# Mutating a minibinder against a GNAT family acetyltransferase

A phenylalanine on one of the target's strands meets a cluster of phenylalanines from the starting binder, a 66-residue design with three helices. The target is a GNAT family acetyltransferase from Eubacteriales, possibly a single domain of it.

Target sequence: MNLIRTNAPDARLSKDLRFLQETCNEYDHISFSFPLEEECICCLLYENERLLSALIAFFTDSDTMECYGCTLPGERQKGHFTVLLKELVNDYPDCDFLFPVYDNCRDGIKTLQAMEASFCYTEHFMERSIPVSAKSGLEEENKERKDLTISYHKNSDDQICYEFFKDKEAVGMCSLDIQEKSAYLFGFEISEPLRGQGLGTACLGLFLKTYTSQTIYLQVSGDNLPAVALYQKAGFKIRESLSYYLY

Starting binder: KKELEKLIKEILKEKNLFFFSKRFAKNFFKEKGEVKFSKELLDYFKKQREERKEFYKEVKEEEKKL

Predicted starting complex, target first:
């Protein structure tokens, strides 16, 4: 076993990291990538010329590191990741370590739980594909809301801002980032004093009636149960989930 | 550890805080092809990252009281 520490992996190590990444993605059915574009601290575990496990971390604050690790599927449950983590923790004893882990990566979650890392929250990536049923429950609930209107303006060819009005008062907003084959919905919110009155349901339904041309994606917190339920009612499905653990 | 998890959950709920990762989105769209995020979306993710930093500072401050 040979442990390599580097802040600047050469072409050979980078190639081995990409192979490890791709192998784990295929095995776990995830979209993981090492953050090699960041100023990283890299911990690599080799057996001869074979990369078995890697832990890649970068500072997000002066005392906090965001950490990404994976181990070859046939090499899991052998303490390889623990060796890498101990090396990192020993070198940075005053740091906290944040581990984003895909929810369907069962081995990764088991490892973090065994280390007694603290769960923070989950985020979901959701998709609403086209063609979409015109009879979605959300659209049925909005048929009689005559007091709501939507306006929009394009900031660019790639971005549209939306505002929702009840009568003439602004009650909420959202934005749409236009991709080649899809759109990404972000910043959907109802003004805080007006929440809990069904406006989220009505405004989302009005938006979806207005924008019908592409598949829509969004991210939502797993702790925001009302929003998750709303998006599911609107025909969005969870495609991937990422959970954050603090060590 | 359980007390820290409870503290974290209380802070997130009390302040109605939610943070979304640009990397998570980028990785997802990379699997579907080329990724080009608008300036507005990039600014949105930047705000999310800054708010997450402040959240973890608060977690650390409150953890010292445990």
């Amino acid at each position: 076993m040979n442990l390599i520490r580097t802040n600047a992996p050469d072409a050979r190590l980078s190639k081995d990291l990409r192979f490890l990444q791709e192998t784990c993605n295929e095995y776990d059915h995830i979209s993981f990538s090492f953050p090699l574009e960041e100023e990283c601290i890299c911990c690599l575990l080799y057996e001869n010329e074979r990369l078995l496990s890697a832990l890649i971390a970068f500072f997000t604050d002066s005392d906090t590191m965001e950490c990404y690790g994976c181990t070859l599927p046939g090499e899991r449950q052998k303490g390889h990741f623990t060796v890498l983590l101990k090396e990192l923790v020993n070198d940075y004893p005053d740091c906290d370590f944040l581990f984003p882990v895909y929810d369907n990566c069962r081995d990764g979650i088991k490892t973090l739980q065994a280390m007694e890392a603290s769960f923070c929250y989950t985020e979901h990536f959701m998709e609403r594909s086209i063609p979409v049923s015109a009879k979605s429950g959300l659209e049925e609930e909005n048929k009689e809301r005559k007091d709501l209107t939507i306006s929009y303006h394009k900031n660019s060819d790639d971005q549209i801002c939306y505002e929702f009005f009840k009568d003439k008062e602004a009650v909420g907003m959202c934005s749409l980032d236009i991709q080649e084959k899809s759109a990404y919905l972000f910043g959907f919110e109802i003004s805080e004093p007006l929440r809990g009155q069904g406006l989220g349901t009505a405004c989302l339904g009005l938006f979806l009636k207005t924008y019908t041309s592409q598949t829509i994606y969004l991210q939502v917190s797993g702790d925001n149960l009302p929003a998750v339920a709303l998006y599911q009612k609107a025909g969005f499905k969870i495609r991937e989930s990422l959970s954050y653990y603090l060590y | 550890k359980k007390e820290l998890e409870k503290l974290i959950k209380e802070i997130l709920k009390e302040k109605n805080l939610f943070f979304f990762s640009k990397r998570f989105a980028k990785n997802f769209f990379k699997e579907k092809g080329e990724v080009k995020f608008s300036k507005e979306l990039l600014d949105y993710f930047k705000k999310q990252r800054e708010e997450r930093k402040e959240f973890y500072k608060e977690v650390k401050e409150e953890e010292k009281k445990l």

All structures and binding effects here are computed and await experimental testing. Residues belong to the binder unless marked as the target's.

Candidate 1. L4I+E5A+F19W alters L4 and E5, which touch target S118, and F19, which rests on target Y121. E5 also hydrogen-bonds to the target's F119 backbone. The candidate scores far below the start. W19 keeps its partner, I4 moves to target L246, and A5 loses the hydrogen bond, one possible cause.

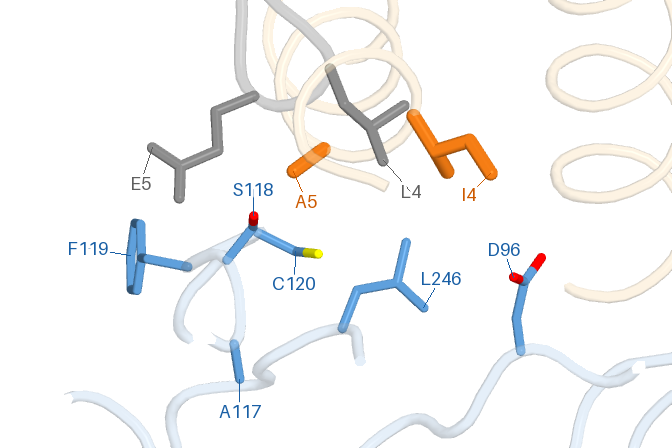
E5A+L4I near target S118, F119 and L246, with old side chains gray, new ones orange and target residues blue. These views use one predicted model apiece and draw its polar contacts as dashes; the discussion ignores those that don't recur across predictions.

Candidate 2. F20Y adds a hydroxyl to a loop ring lying along target Q219, V220 and S221. It ranks higher and becomes the running best. Tyrosine may suit these partly polar surroundings, though the unchanged contacts do not explain the gain.

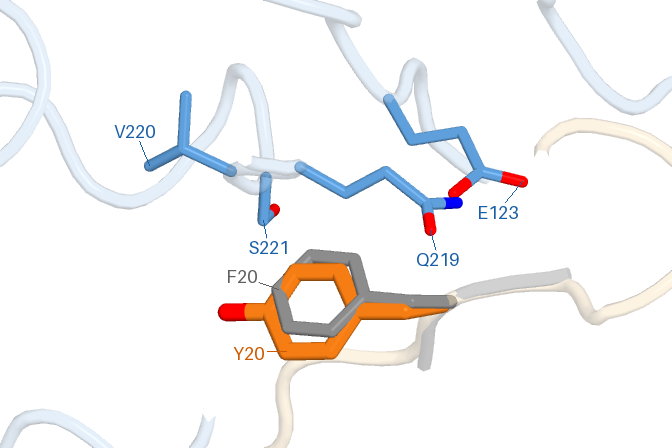
F20Y beside target Q219, V220 and S221.

Candidate 3. V35G+E40S+R52Q changes loop residue V35, which grazes target Q179, and two helix 3 residues: E40, against target N155 and Q159, and R52, just reaching target Y121. The set is predicted to improve binding and is carried forward. The G35 backbone, S40 and Q52 now hydrogen-bond to target Q179, Q159 and Y121, respectively. Any of these could contribute.

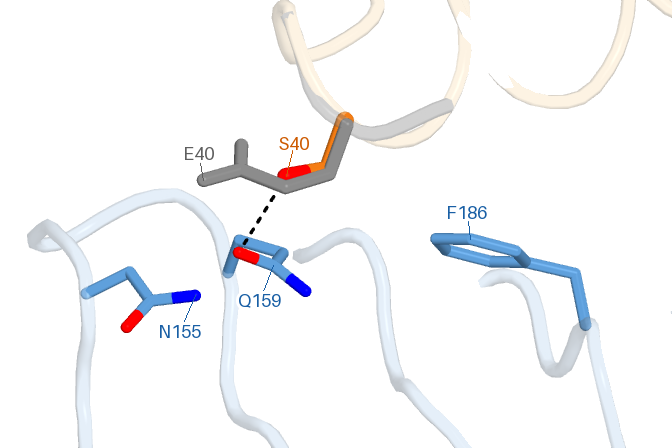
E40S near target N155 and Q159.

Candidate 4. S21K+L41A+F45G replaces S21, whose backbone bonds to target E123 and Q219, and L41 and F45, which both cover target Y184 from helix 3. It ranks far lower than the running best and cannot be placed reliably. Lost hydrophobic packing or crowding by lysine may be responsible.

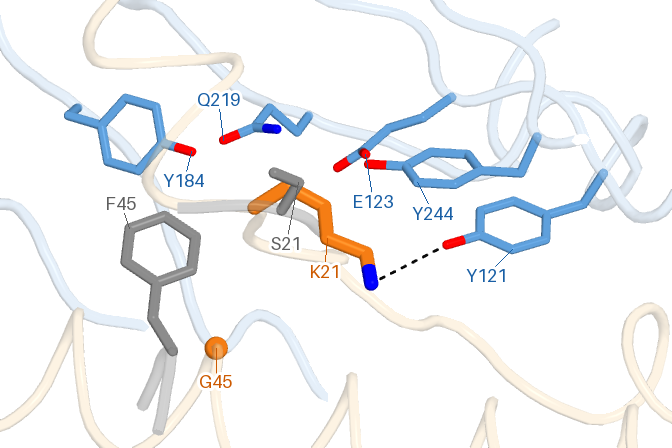
S21K+F45G with target E123, Y184 and Q219.

Candidate 5. F24L shrinks a helix 2 residue seated among target Y102, E123, F125 and E240 through L242. It scores below the running best. Leucine no longer reaches target E240 or S241, suggesting that it underfills this pocket.

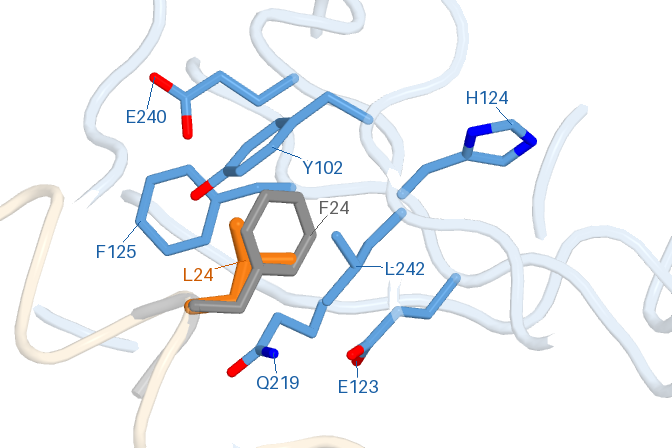
F24L among target Y102, F125, E240 and L242.

Candidate 6. E5D+L12F+E31S affects contacts with target S118 and F119 (E5), target Y121 (L12) and target S31 (E31). The combination is predicted to impair binding. F12 adds target D223, while the new serine only brushes its partner. The shorter D5 bonds to target S118 instead of the target's F119 backbone, perhaps a poor exchange.

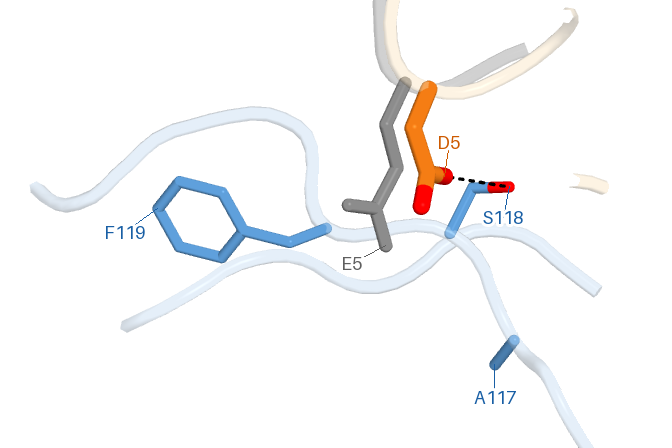
E5D beside target S118 and F119.

Candidate 7. L41S puts serine where leucine lies against target D177, Y184 and F186. The score falls far below the running best, and no dependable binding pose emerges. A small polar side chain probably cannot replace leucine's cover of these aromatic rings, which also fits candidate 4.

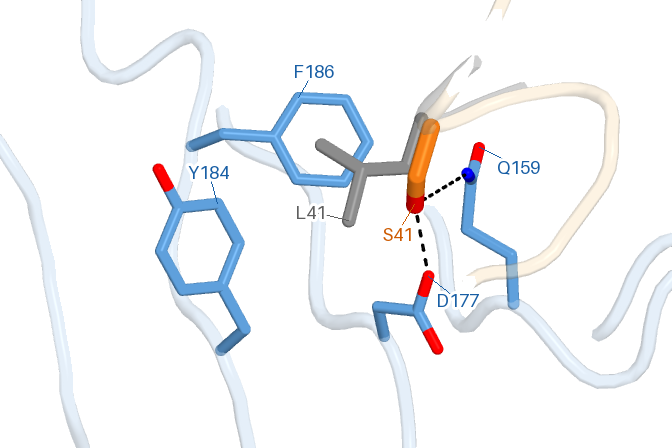
L41S with target D177, Y184 and F186.

Candidate 8. F18Y+F29L+Y44F changes three rings: F18 by target S221, D223 and N224; F29 by target F125, Q179, Y184 and Y217; and Y44 by target F186 and G187. It scores above the running best and replaces it. Y18 keeps its polar neighbours, L29 retains target F125 and Y217, and F44 retains target F186. A25 now meets target F125, so helix 2 may sit more snugly, but no mutation can be credited alone.

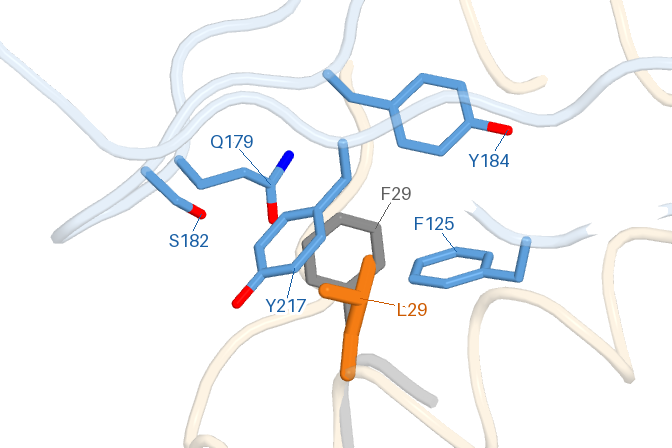
F29L near target F125, Y184 and Y217.

Candidate 9. E5I substitutes a branched hydrocarbon for the helix 1 glutamate bonded to the target's F119 backbone. It ranks lower. Isoleucine touches target S118, C120 and L246, and L12 leaves target Y121. All three replacements of E5 lose the backbone bond, suggesting that both glutamate's length and its carboxylate matter.

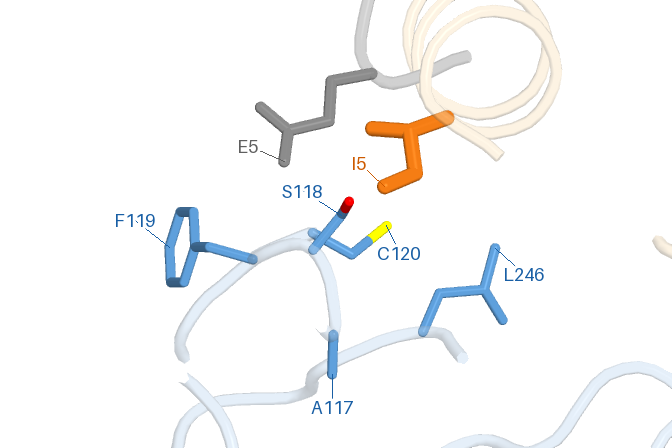
E5I with target S118, F119, C120 and L246.

Candidate 10. K1R+F24W+F28L alters K1 beside target E116, F24 in its pocket, and F28 against target F125, R239 and E240. Together they are predicted to impair binding severely. Yet R1 gains hydrogen bonds to the target backbone, W24 bonds to target E240, and L28 trades target R239 for target S31. A25 loses target F125, so tryptophan's bulk may displace helix 2, although the contacts leave the cause unsettled.

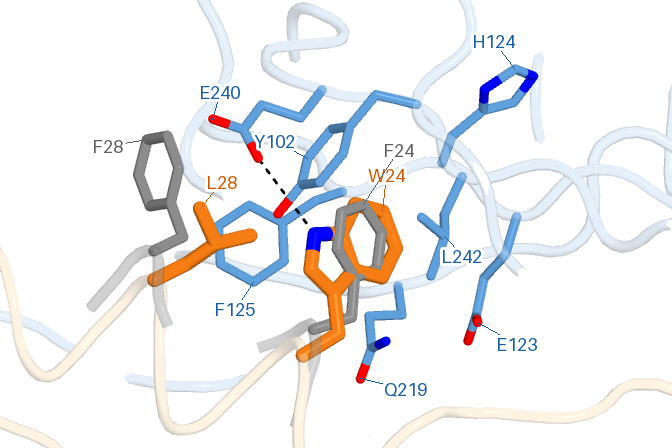
F24W+F28L among target Y102, F125 and E240.

Candidate 11. A25E introduces a charge where alanine on helix 2 meets target F125. It ranks far lower, with no reliable placement on the target. This spot probably has little room for glutamate, and burying a carboxylate against an aromatic ring is costly.

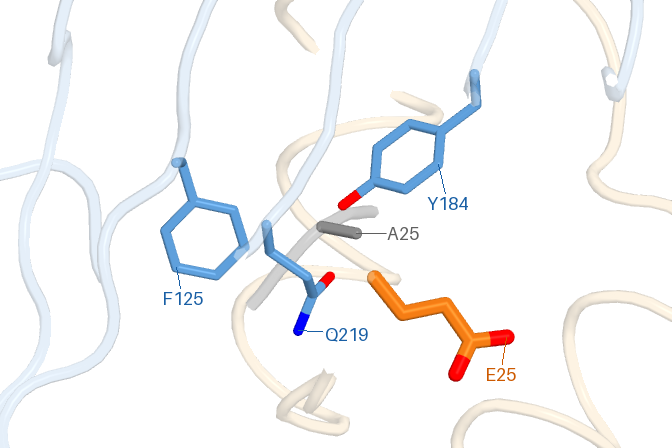
A25E near target F125, Y184 and Q219.

Candidate 12. R23E reverses the charge of a helix 2 arginine that pairs with target E37, hydrogen-bonds to target S33 and touches target P35 and Y68. It scores about level with the running best and is not kept. E23 makes no lasting contact, and N27 loses its hydrogen bonds to the target. These interactions apparently add little, perhaps because water competes for them.

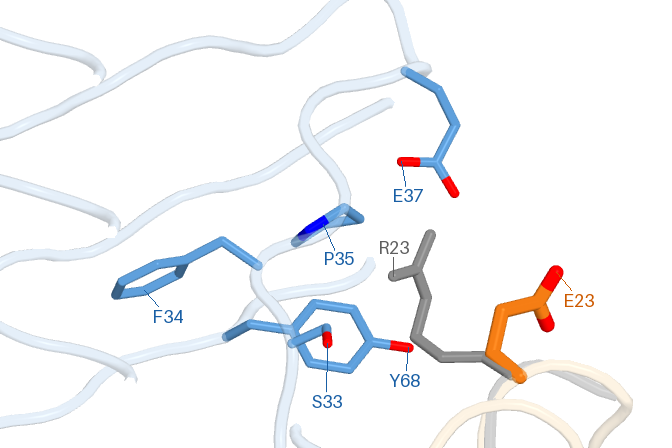
R23E beside target S33, P35, E37 and Y68.

Candidate 13. E31K reverses another helix 2 charge, on a residue skimming target S31. The ranking hardly moves, and E31 stays. Lysine bonds to the target's I30 backbone, while K57 loses its salt bridge with target D61. The changes may cancel, or both may be minor.

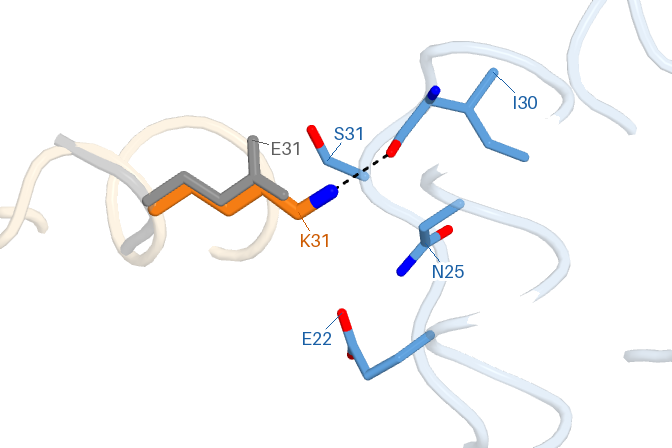
E31K near target I30 and S31.

Candidate 14. E34D+Q52M+K60M replaces loop residue E34, hydrogen-bonded to target E180, K181 and S182; Q52, bonded to target Y121; and K60, paired with target D63 and D96. It scores below the running best. D34 has no stable partner, and the methionines lack their predecessors' polar bonds. Any of these losses could explain the drop.

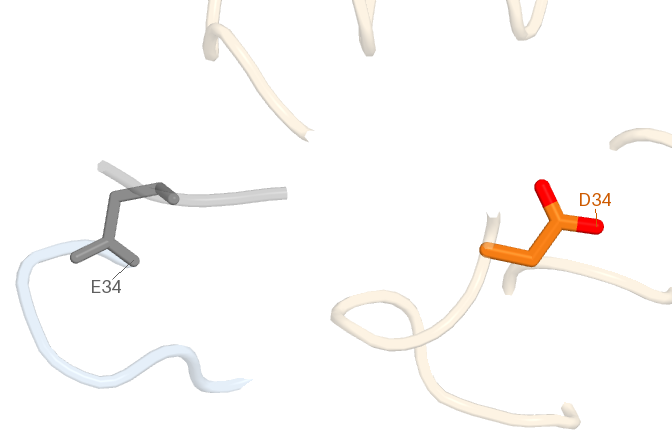
E34D, with the old binder laid onto the new pose and no target residue close enough to draw.

Candidate 15. L29I+G35A+S38R alters L29, against target F125 and Y217, and loop residues G35 and S38, bonded to target Q179 and D177, respectively. It ranks far lower, and its pose is uncertain. The loop may need small residues, or isoleucine's branching may disturb helix 2.

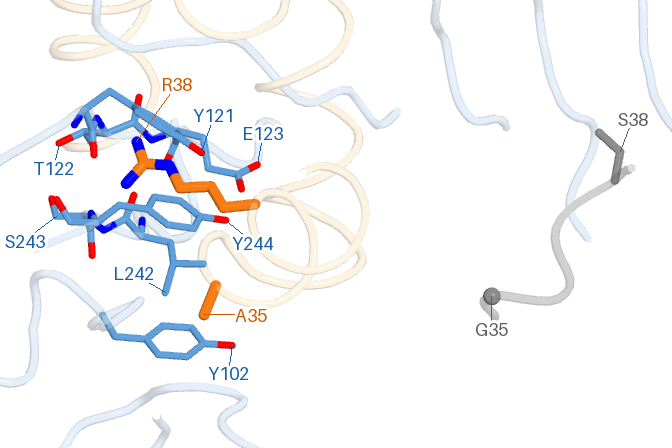
S38R+G35A laid onto the earlier design's pose, with target Y102, Y121 and E123.

Candidate 16. L29Y+F37N+K60H changes L29 at target F125 and Y217, loop residue F37 at target Q179, and K60 at target D63 and D96. The set is predicted to impair binding greatly and yields no trustworthy pose. Crowding, lost ring packing and weaker charge pairing are all plausible causes.

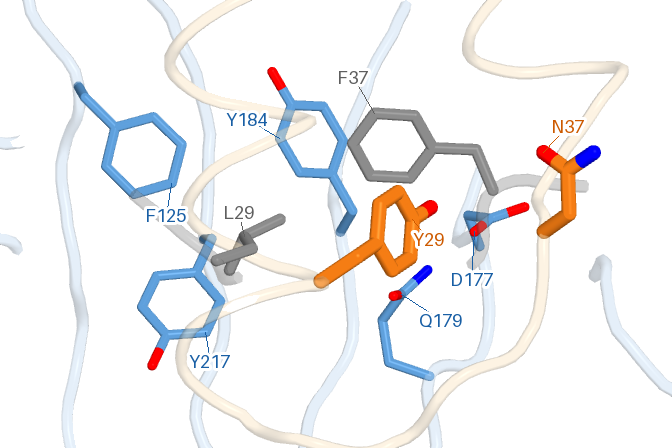
L29Y+F37N laid onto the earlier design's pose, with target F125, Q179 and Y217.

Candidate 17. S40E restores the original glutamate where serine touches target Q159. Predicted binding is essentially unchanged, so S40 remains. Glutamate keeps that contact, which suggests that candidate 3 owes more to V35G, R52Q or both.

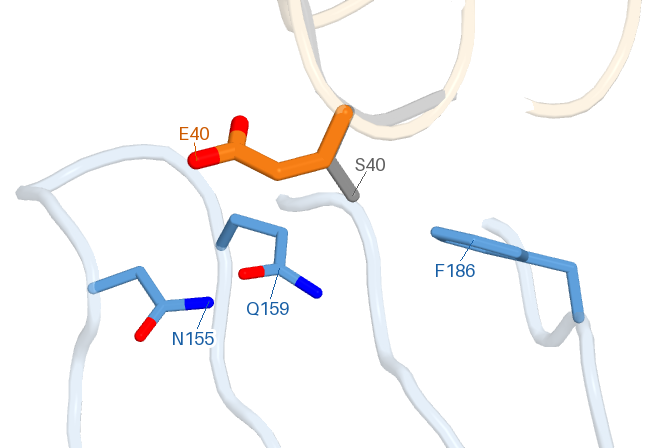
S40E beside target N155 and Q159.

Candidate 18. F24M+L29Y+S38Y replaces F24 and L29, both against target F125, and S38, bonded to target D177. It scores far below the running best. The binder shifts: M24 retains only target F125 and E240, Y29 has no consistent contact, and Y38 bonds to target S182 instead. E5 also loses its backbone bond, so the damage probably extends across the interface.

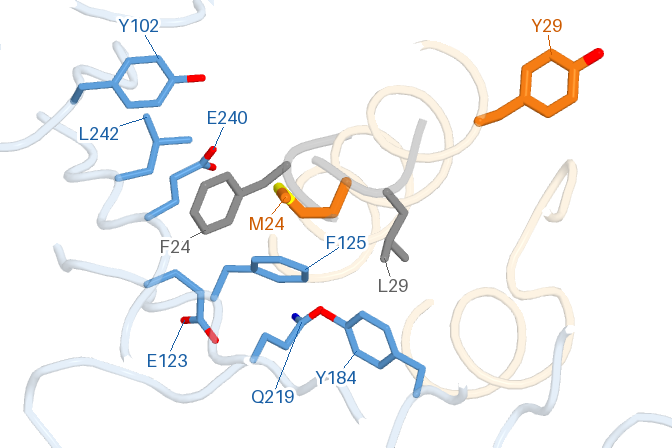
F24M+L29Y with target Y102, F125, Y184 and E240.

The overall best is candidate 8, which carries F18Y+F20Y+F29L+V35G+E40S+Y44F+R52Q. It ranks far higher than the start, and its interface is confidently predicted.

Final binder: KKELEKLIKEILKEKNLYFYSKRFAKNFLKEKGEGKFSKSLLDFFKKQREEQKEFYKEVKEEEKKL

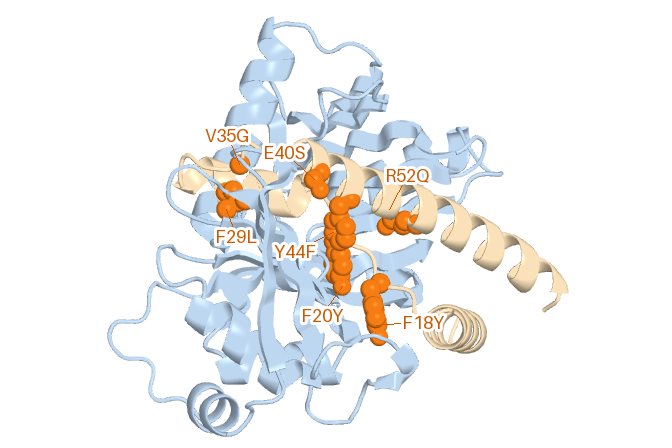
The final complex, with the target pale blue, the binder pale orange and side chains that differ from the start as orange spheres.

The predictions favor closely fitted nonpolar side chains over the target's aromatic strand residues: leucine at binder position 41 against target Y184 and F186, alanine at 25 against target F125, and phenylalanine at 24 in the adjoining pocket. Single mutations also support tyrosine at 20 and glutamate at 5, which reaches the target backbone. Support for Y18, L29, G35, F44 and Q52, and for keeping the polar contacts of E34, S38 and K60, comes only from combinations. Positions 23, 31 and 40 tolerate the charge changes tried. The predictions argue most strongly against a small polar residue at 41 or a larger acidic one at 25, and also against shrinking F24 or exchanging E5's hydrogen bond for nonpolar contact.